Nanobody variants against an ArsR family transcriptional regulator from Pseudomonadota

Target sequence: MNNVIENPTLMANAEALRQNARDASQMLKAMSHPDRLMLLCQLADGAERSVSELEELTDLHQPSLSQQIGVLRREGLIEGRRDGKHMFYRVADARALAILQTLYEQFCGAP

Starting nanobody, numbered sequentially rather than by an antibody scheme: EVQLVESGGGLVQPGGSLRLSCAASGFTFSDMYMGWFRQAPGQEREFVALISPDGDSTDYEDSAKGRFTISRDNAKNTVYLQMNSLKPEDTGVYFCAAGFLRTRDAGMMGYWGQGTQVTVSS

The predicted pose of the binder on its target:
């Protein structure tokens, strides 16, 4: 009769699941571009890297490099640290690292 | 500035024991996998042991299983390698390494120490 309406835990759980799916989808969308995925892979070893190091390692050039870094930073997947005149980036999201771990195992490595 | 500083190496007889330590600074230690690799002259660095950030999961190369134990103390930012029943084949420079991924691949470890010599000889 009114069980769904009078059971707010079920409604809250369903809404939380839908929100979790939106959040996961947004993160996957940010990661799915080959250039952005390559940038994340170059940071997955745990080292912080400058823009010029990332340009050298990925062979991405401006303005595309800055655009792709911007997307990753805006989505919270990487964060920057200023050291003098240079910016250094690192992976900032543990869930993104977990996804990268799985991608590494499936595409790059066998142990 | 990231630093990994190994200590505890030395000369021991076959069957002996050593405990290696690696003191870490300049990064969030509890976020990282920590590993030990060894390198004999003229060889590539070879995987020895790996421990997860929380310390709950470990991985060992085959000859180290049952003889070596990797551990970590996140309050002291230190990783250890207890090496028992040492063999001449264990001789080499032992490096501490840190990275984000669970991997045996030295190329996927982002930070490295300078190494400590372990020599197993009669």
């Amino acid at each position: 009769m009114n069980n769904v309406i009078e059971n707010p835990t079920l409604m809250a759980n369903a809404e939380a699941l839908r929100q979790n799916a939106r959040d996961a989808s947004q993160m996957l969308k940010a990661m799915s571009h080959p250039d952005r995925l390559m940038l994340l892979c170059q940071l997955a070893d745990g080292a912080e890297r400058s823009v010029s190091e990332l340009e050298e390692l990925t062979d991405l050039h401006q303005p595309s490099l800055s655009q792709q870094i911007g997307v990753l930073r805006r989505e919270g997947l990487i964060e920057g640290r200023r050291d003098g005149k240079h910016m250094f980036y690192r992976v900032a999201d543990a869930r993104a690292l977990a996804i990268l771990q799985t991608l590494y195992e499936q595409f790059c490595g066998a142990p | 500035e990231v630093q990994l500083v190994e200590s505890g190496g030395g000369l021991v007889q076959p069957g002996g024991s050593l405990r290696l330590s690696c003191a870490a600074s300049g990064f969030t230690f509890s976020d990282m996998y920590m590993g030990w690799f060894r390198q004999a002259p003229g060889q590539e660095r070879e995987f020895v042991a790996l421990i997860s950030p929380d310390g709950d999961s470990t991985d060992y190369e085959d000859s180290a299983k049952g003889r070596f134990t990797i551990s970590r103390d996140n309050a002291k930012n230190t990783v250890y390698l207890q090496m028992n029943s040492l063999k001449p084949e264990d001789t080499g420079v032992y490096f501490c390494a840190a990275g984000f991924l669970r991997t045996r691949d030295a190329g996927m470890m982002g930070y490295w120490g300078q190494g400590t010599q372990v020599t197993v000889s009669s």

All structures and outcomes here are computed predictions, and none has been tested by experiment.

Mutant 1. Problem: Is predicted binding to the target worse or better with Y111N? Solution: Better. In the starting binder, Tyr111 of the CDR3 loop hydrogen-bonds to the backbone of target Gly46 and Glu48 and rests against Gly46 and Ala47. The smaller Asn keeps only the bond to Gly46, while binder Phe100 gains a backbone hydrogen bond with target Ala44. Removing the ring may let CDR3 settle more favorably. This mutant becomes the template, the best design so far, on which further replacements are made and judged.

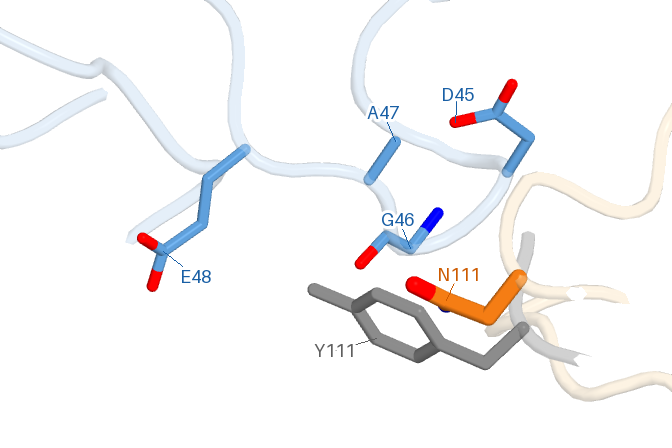
Y111N beside target Asp45, Gly46, Ala47 and Glu48, with the old side chain gray, the new one orange and target residues blue. Here and below, any dashes link polar atoms that lie close in one sampled model; the discussion ignores those that don't recur across predictions.

Mutant 2. Problem: What is the predicted effect of G99N on binding? Solution: Strongly negative. Binder Gly99, in CDR3, only grazes target Asp45 and Gly46, yet with Asn there the binder cannot be placed reliably on the target. Glycine has no side chain and permits unusual backbone angles, so the position may need its small size or its flexibility. The template keeps Gly99.

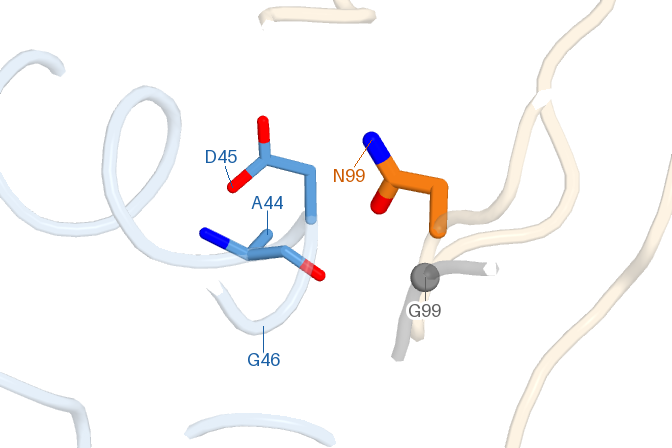
G99N near target Ala44, Asp45 and Gly46.

Mutant 3. Problem: Do A98G and F100L together reduce the binder's affinity? Solution: No, predicted affinity increases. At binder position 100, Leu preserves the backbone bond to target Ala44 and the packing that Phe makes with Ala44, Gly46 and Leu97, and it also reaches target Val91. Binder residue 98 just brushes target Asp45, whether Ala or Gly. The added hydrophobic contact may help, as may a more flexible loop base, but their shares cannot be separated. Both replacements enter the template.

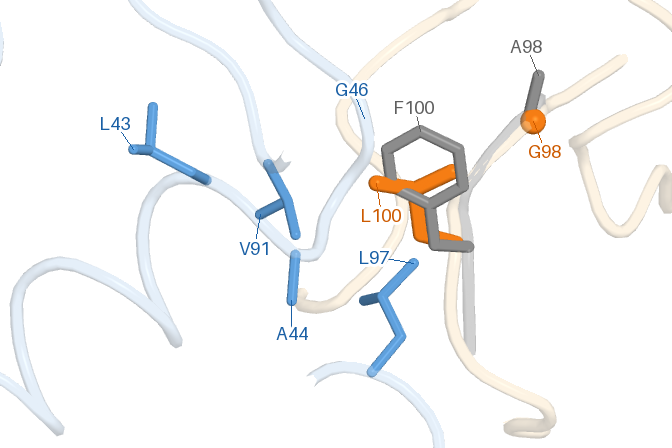
F100L and A98G with target Ala44, Gly46, Val91 and Leu97.

Mutant 4. Problem: How does L101I change binding? Solution: It sharply erodes predicted binding. Binder Leu101, in CDR3, lies against target Ala44, Gln101 and Tyr104, all in helices. Ile retains only Tyr104, and neighboring binder Leu100 loses target Val91. Ile is as large as Leu but branches closer to the backbone, which suggests that shape matters here as well as hydrophobicity. Leu101 stays in the template.

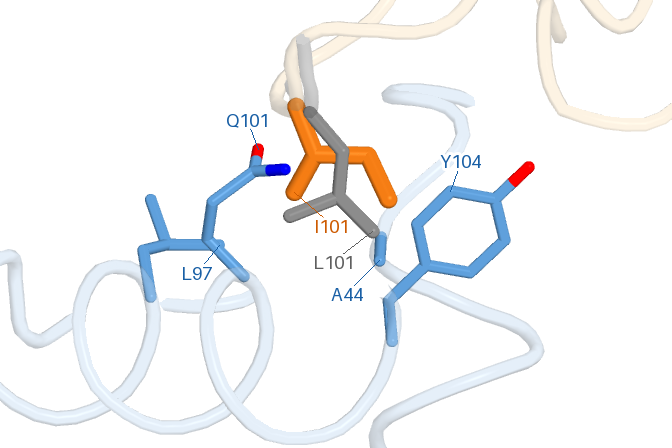
L101I among target Ala44, Leu97, Gln101 and Tyr104.

Mutant 5. Problem: Does G99K weaken or strengthen the association with the target? Solution: It greatly weakens the modelled association. Where binder Gly99 makes only glancing contact, Lys forms a salt bridge with target Asp45, hydrogen-bonds to the Cys41 backbone and leans on Ala44. However, the binder shifts: its Leu100 leaves target Val91, its Leu101 leaves target Tyr104, and its Gly110 loses a backbone bond with target Asp45. The new contacts apparently cost more than they return. The template is unchanged.

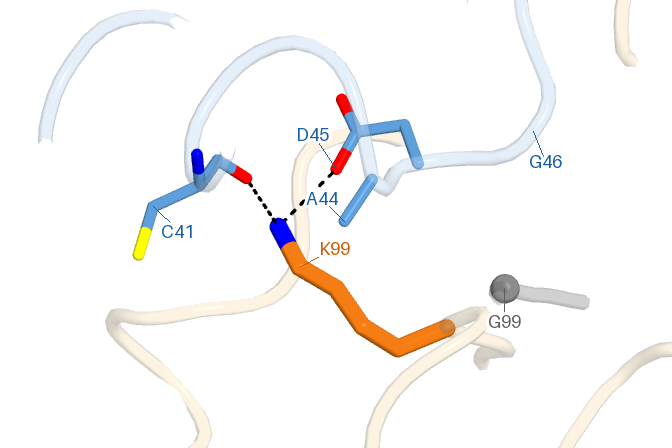
G99K with target Cys41, Ala44, Asp45 and Gly46.

Mutant 6. Problem: A quick check on L101D: gain, loss or wash? Solution: A large predicted loss. Binder Leu101 spans target Ala44, Gln101 and Tyr104, whereas the Asp mutant yields no dependable model of the complex. A short, charged side chain probably pays heavily for leaving water and cannot supply the nonpolar packing of Leu. The replacement is dropped.

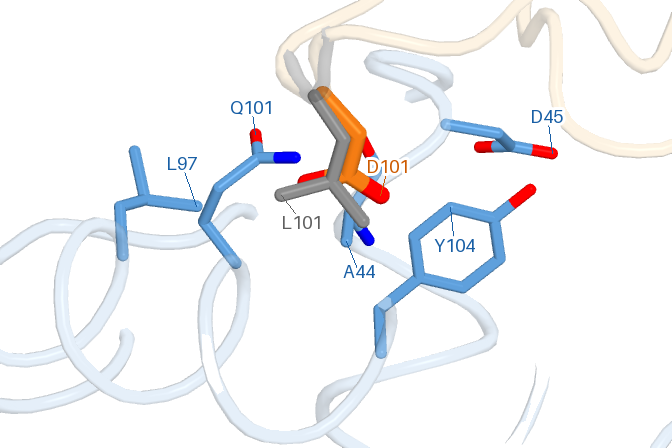
L101D laid onto the template's pose, near target Ala44, Gln101 and Tyr104.

Mutant 7. Problem: Is binding worse or better with G99T and M109N? Solution: Far worse, by prediction. Both CDR3 residues touch the target only lightly in the template, Gly99 at target Ala44 to Gly46 and Met109 at target Asp45. With both replaced, the binder's position is uncertain. The earlier mutants at position 99 make Thr a plausible cause, though M109N may contribute. Neither is kept.

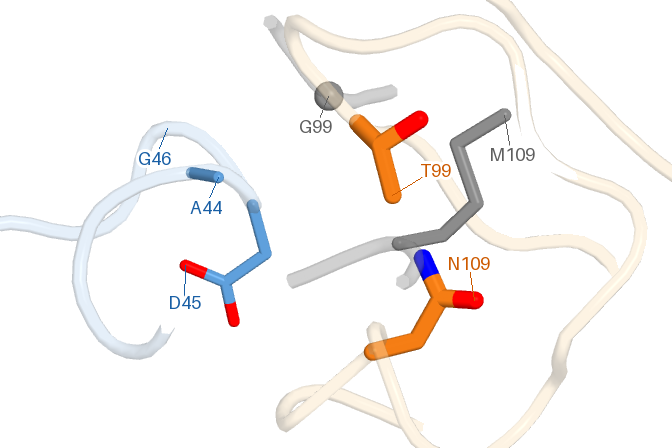
G99T and M109N beside target Ala44, Asp45 and Gly46.

Mutant 8. Problem: What effect is L100I expected to have on binding? Solution: A very negative one. Binder Leu100 bonds through its backbone to target Ala44 and fits against Ala44, Gly46, Val91 and Leu97. With Ile, no trustworthy arrangement emerges. Since both Phe and Leu are accepted, branching right next to the backbone may be the difficulty, perhaps because it disturbs that hydrogen bond. The template retains Leu100.

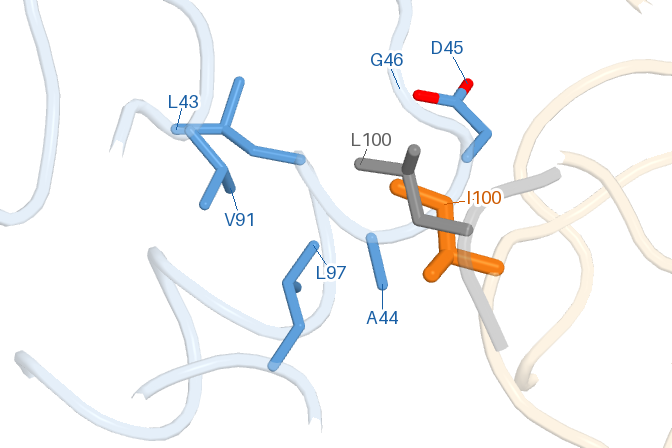
L100I with target Ala44, Gly46, Val91 and Leu97.

Mutant 9. Problem: Do G99A and D105E reduce the binder's affinity? Solution: Yes, computed affinity falls steeply. In the template's CDR3, Gly99 skims target Ala44 to Gly46, and Asp105 hardly meets target Tyr104. The mutant cannot be positioned with confidence, and such slight contacts do not explain why. Even a methyl group may be too much at position 99, but the accompanying D105E leaves that unproven. Both are discarded.

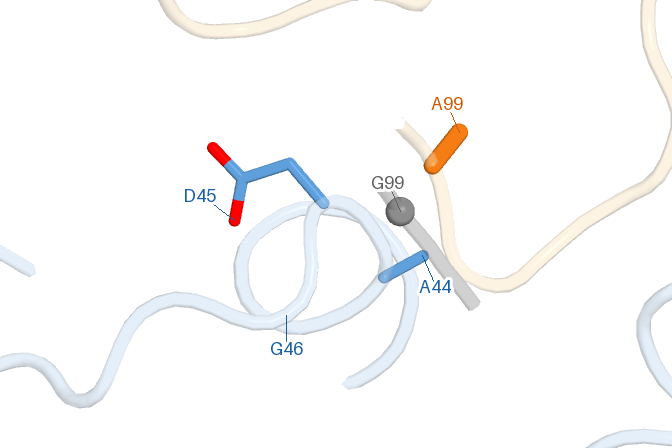
G99A next to target Ala44, Asp45 and Gly46.

Mutant 10. Problem: Briefly, how do M108A and N111Y change binding? Solution: They severely erode modelled binding. Binder Met108, in CDR3, lies against target Tyr104, and binder Asn111 bonds to the backbone of target Gly46. The mutant has no well-defined placement. Ala is probably too short to cover the Tyr104 ring, and N111Y reverses an earlier gain, so either replacement could do harm. The template stands.

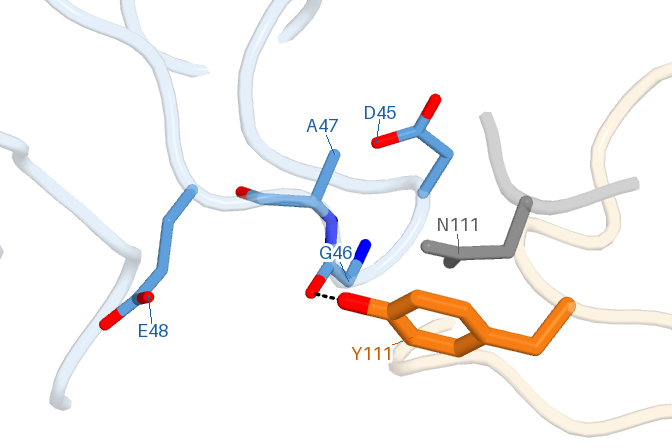
N111Y near target Asp45, Gly46, Ala47 and Glu48.

Mutant 11. Problem: Does L100R weaken or strengthen the association? Solution: Neither, as predicted binding is about the same. Like Leu, binder Arg100 makes the backbone bond to target Ala44 and contacts Ala44, Gly46 and Leu97, presumably through its nonpolar stem. It trades packing against target Val91 for a hydrogen bond to that residue's backbone, and brings its positive charge near target Arg90. The bond and the repulsion may roughly cancel. The template keeps Leu.

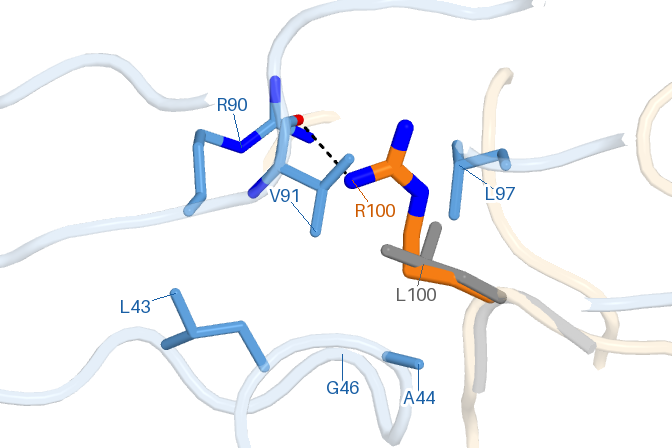
L100R with target Ala44, Arg90, Val91 and Leu97.

Mutant 12. Problem: M32H with L100Y: gain, loss or wash? Solution: A predicted gain. In the binder's CDR1, Met32 rests on target Gly46, which His only grazes. Binder Tyr100 keeps the backbone bond to target Ala44 and the packing with Ala44, Gly46 and Leu97, but lacks Leu's contact with Val91. These contacts do not account for the improvement, and neither replacement can be credited alone. Both join the template.

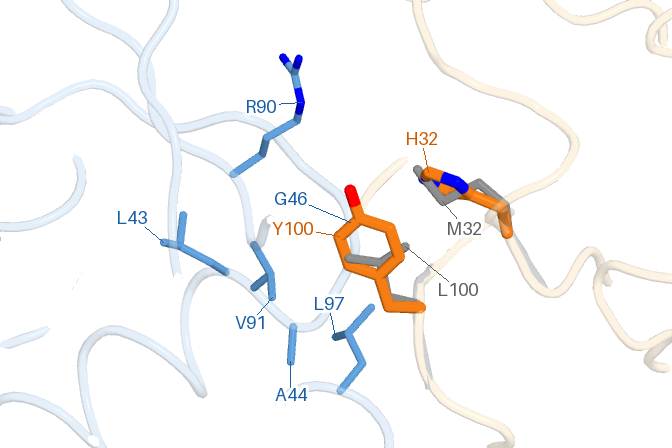
L100Y and M32H with target Ala44, Gly46, Val91 and Leu97.

Mutant 13. Problem: Is predicted binding worse or better with G110D? Solution: Much worse. Binder Gly110, in CDR3, shares a backbone-to-backbone hydrogen bond with target Asp45, and the Asp mutant gives no reliable complex. A side chain may crowd this close approach of the two chains, and a negative one could also be repelled by Asp45. Gly110 remains in the template.

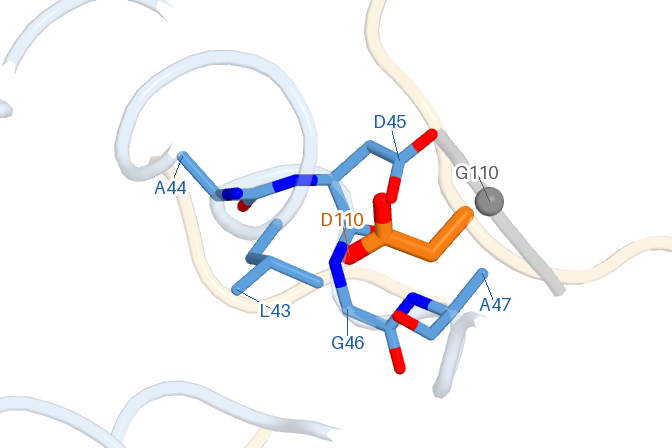
G110D laid onto the template's pose, beside target Ala44, Asp45 and Gly46.

Mutant 14. Problem: What is the computed effect of T103I with G110L? Solution: Strongly negative. Binder Thr103, in CDR3, both hydrogen-bonds to target Tyr104 and presses against it, while binder Gly110 bonds to the backbone of target Asp45. How the mutant would sit is unresolved. Ile lacks the hydroxyl of Thr, and Leu adds bulk where the backbones meet, so either could be responsible. Neither is carried forward.

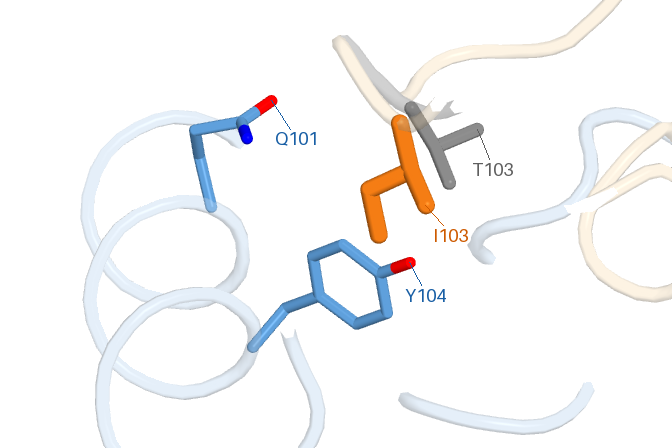
T103I laid onto the template's pose, with target Gln101 and Tyr104.

Mutant 15. Problem: Do H32Y and L101S reduce the binder's affinity? Solution: Yes, predicted affinity drops a long way. Binder His32 has only a faint contact with target Gly46, whereas binder Leu101 engages target Ala44, Gln101 and Tyr104. The mutant finds no convincing position. Small, polar Ser is the likelier cause, given the results for Ile and Asp at position 101, although H32Y is not tested separately. The template is unchanged.

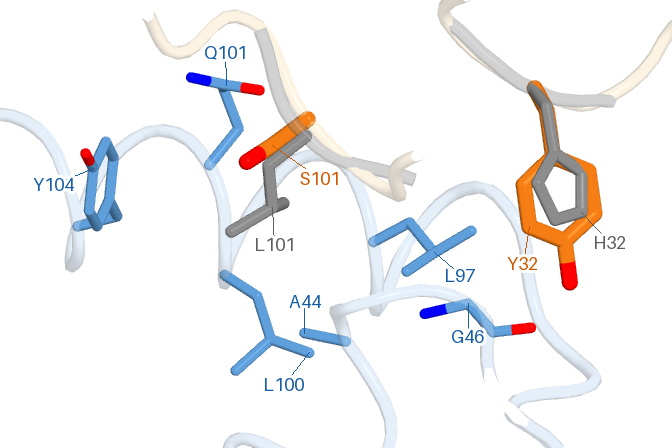
L101S and H32Y laid onto the template's pose, near target Ala44, Gly46, Gln101 and Tyr104.

Mutant 16. Problem: In short, how do H32S and T103L change binding? Solution: They heavily erode predicted binding. In the template, His32 brushes target Gly46, and Thr103 meets target Tyr104 with both packing and a hydrogen bond. The mutant's placement is too uncertain to give new contacts. Leu, like Ile, has no hydroxyl, which hints that position 103 benefits from one, but each comes with a second replacement. The template keeps His32 and Thr103.

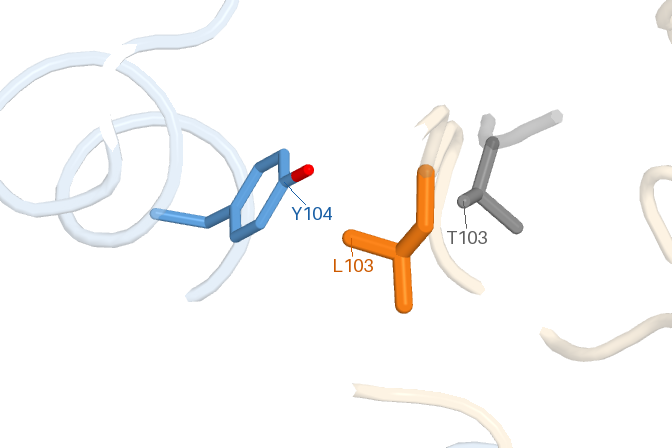
T103L beside target Tyr104.

Mutant 17. Problem: Does G99R weaken or strengthen the association? Solution: It is predicted to weaken it greatly. Binder Gly99 sits at the edge of contact with target Asp45 and Gly46. Arg could in principle pair with Asp45, yet no credible bound arrangement results. As with Asn and Lys, lack of room or backbone strain seems to outweigh any polar contact on offer. The replacement is set aside.

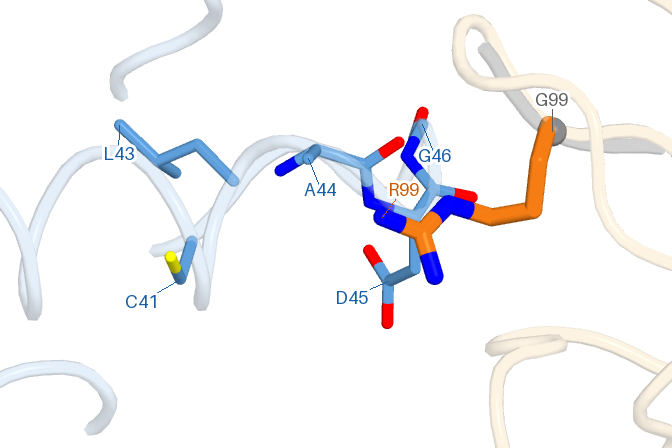
G99R laid onto the template's pose, with target Cys41, Ala44, Asp45 and Gly46.

Mutant 18. Problem: A quick check on Y100W: gain, loss or wash? Solution: A large computed loss. Binder Tyr100 bonds to the backbone of target Ala44 and nestles against Ala44, Gly46 and Leu97. With Trp, the binder cannot be located with any assurance. The site accepts Phe, Leu, Arg and Tyr, so the rigid double ring may simply be too wide. Tyr100 stays.

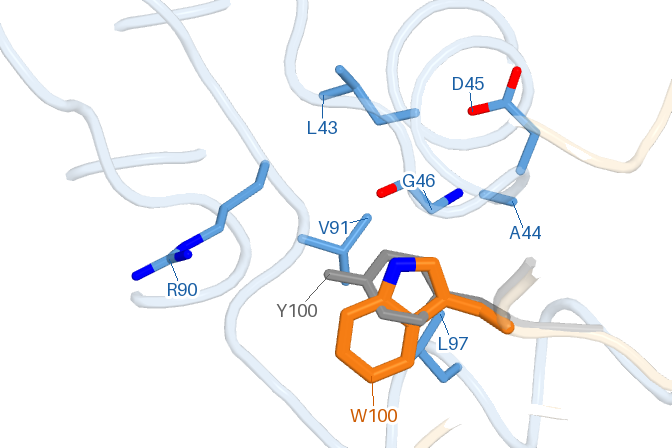
Y100W among target Ala44, Gly46, Arg90, Val91 and Leu97.

Mutant 19. Problem: Is binding worse or better with G99S and R102Y? Solution: It is predicted to be far worse. Binder Arg102, in CDR3, makes a backbone hydrogen bond to target Gln101 and a salt bridge with target Glu105, while binder Gly99 lightly touches target Asp45 and Gly46. The mutant has no dependable bound structure. Tyr cannot form the salt bridge, and Ser adds a side chain where none has been tolerated, so both may contribute. The template stays as it is.

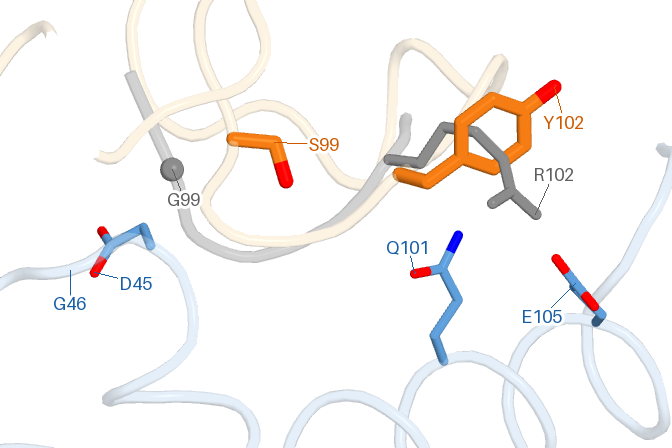
R102Y and G99S with target Asp45, Gly46, Gln101 and Glu105.

The best design overall is mutant 12, which differs from the start by M32H, A98G, F100Y and Y111N. It is predicted to bind far better than the starting nanobody, and its interface is modelled with moderate confidence.

Final sequence: EVQLVESGGGLVQPGGSLRLSCAASGFTFSDHYMGWFRQAPGQEREFVALISPDGDSTDYEDSAKGRFTISRDNAKNTVYLQMNSLKPEDTGVYFCAGGYLRTRDAGMMGNWGQGTQVTVSS

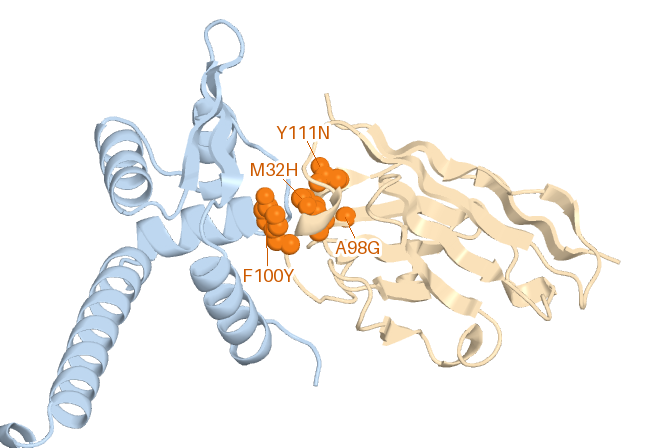
The whole final complex, with the target pale blue, the binder pale orange and the side chains that differ from the start as orange spheres.

The predictions favor a binder whose CDR3 follows the target's backbone from Ala44 to Gly46 and covers the helix bearing Leu97, Gln101, Tyr104 and Glu105. Binder positions 100, 110 and 111 supply the hydrogen bonds to that stretch of backbone. Position 100 takes a single aromatic ring or a flexible chain with a nonpolar stem, position 110 is best left as Gly, and position 111 does better with Asn than with Tyr. Along the helix, the favored binder has hydrophobic Leu at 101, positively charged Arg at 102 opposite target Glu105, and Thr103 and Met108 against target Tyr104. The evidence for positions 102, 103 and 108 comes only from paired replacements, as does that for binder His32, Gly98 and the choice of Tyr at 100.

The predictions disfavor adding a side chain at binder Gly99 or Gly110, placing Ile or Trp at 100, and exchanging Leu101 for a polar residue or even for Ile. Against this target, preserving the close fit of the loop appears to matter more than adding contacts.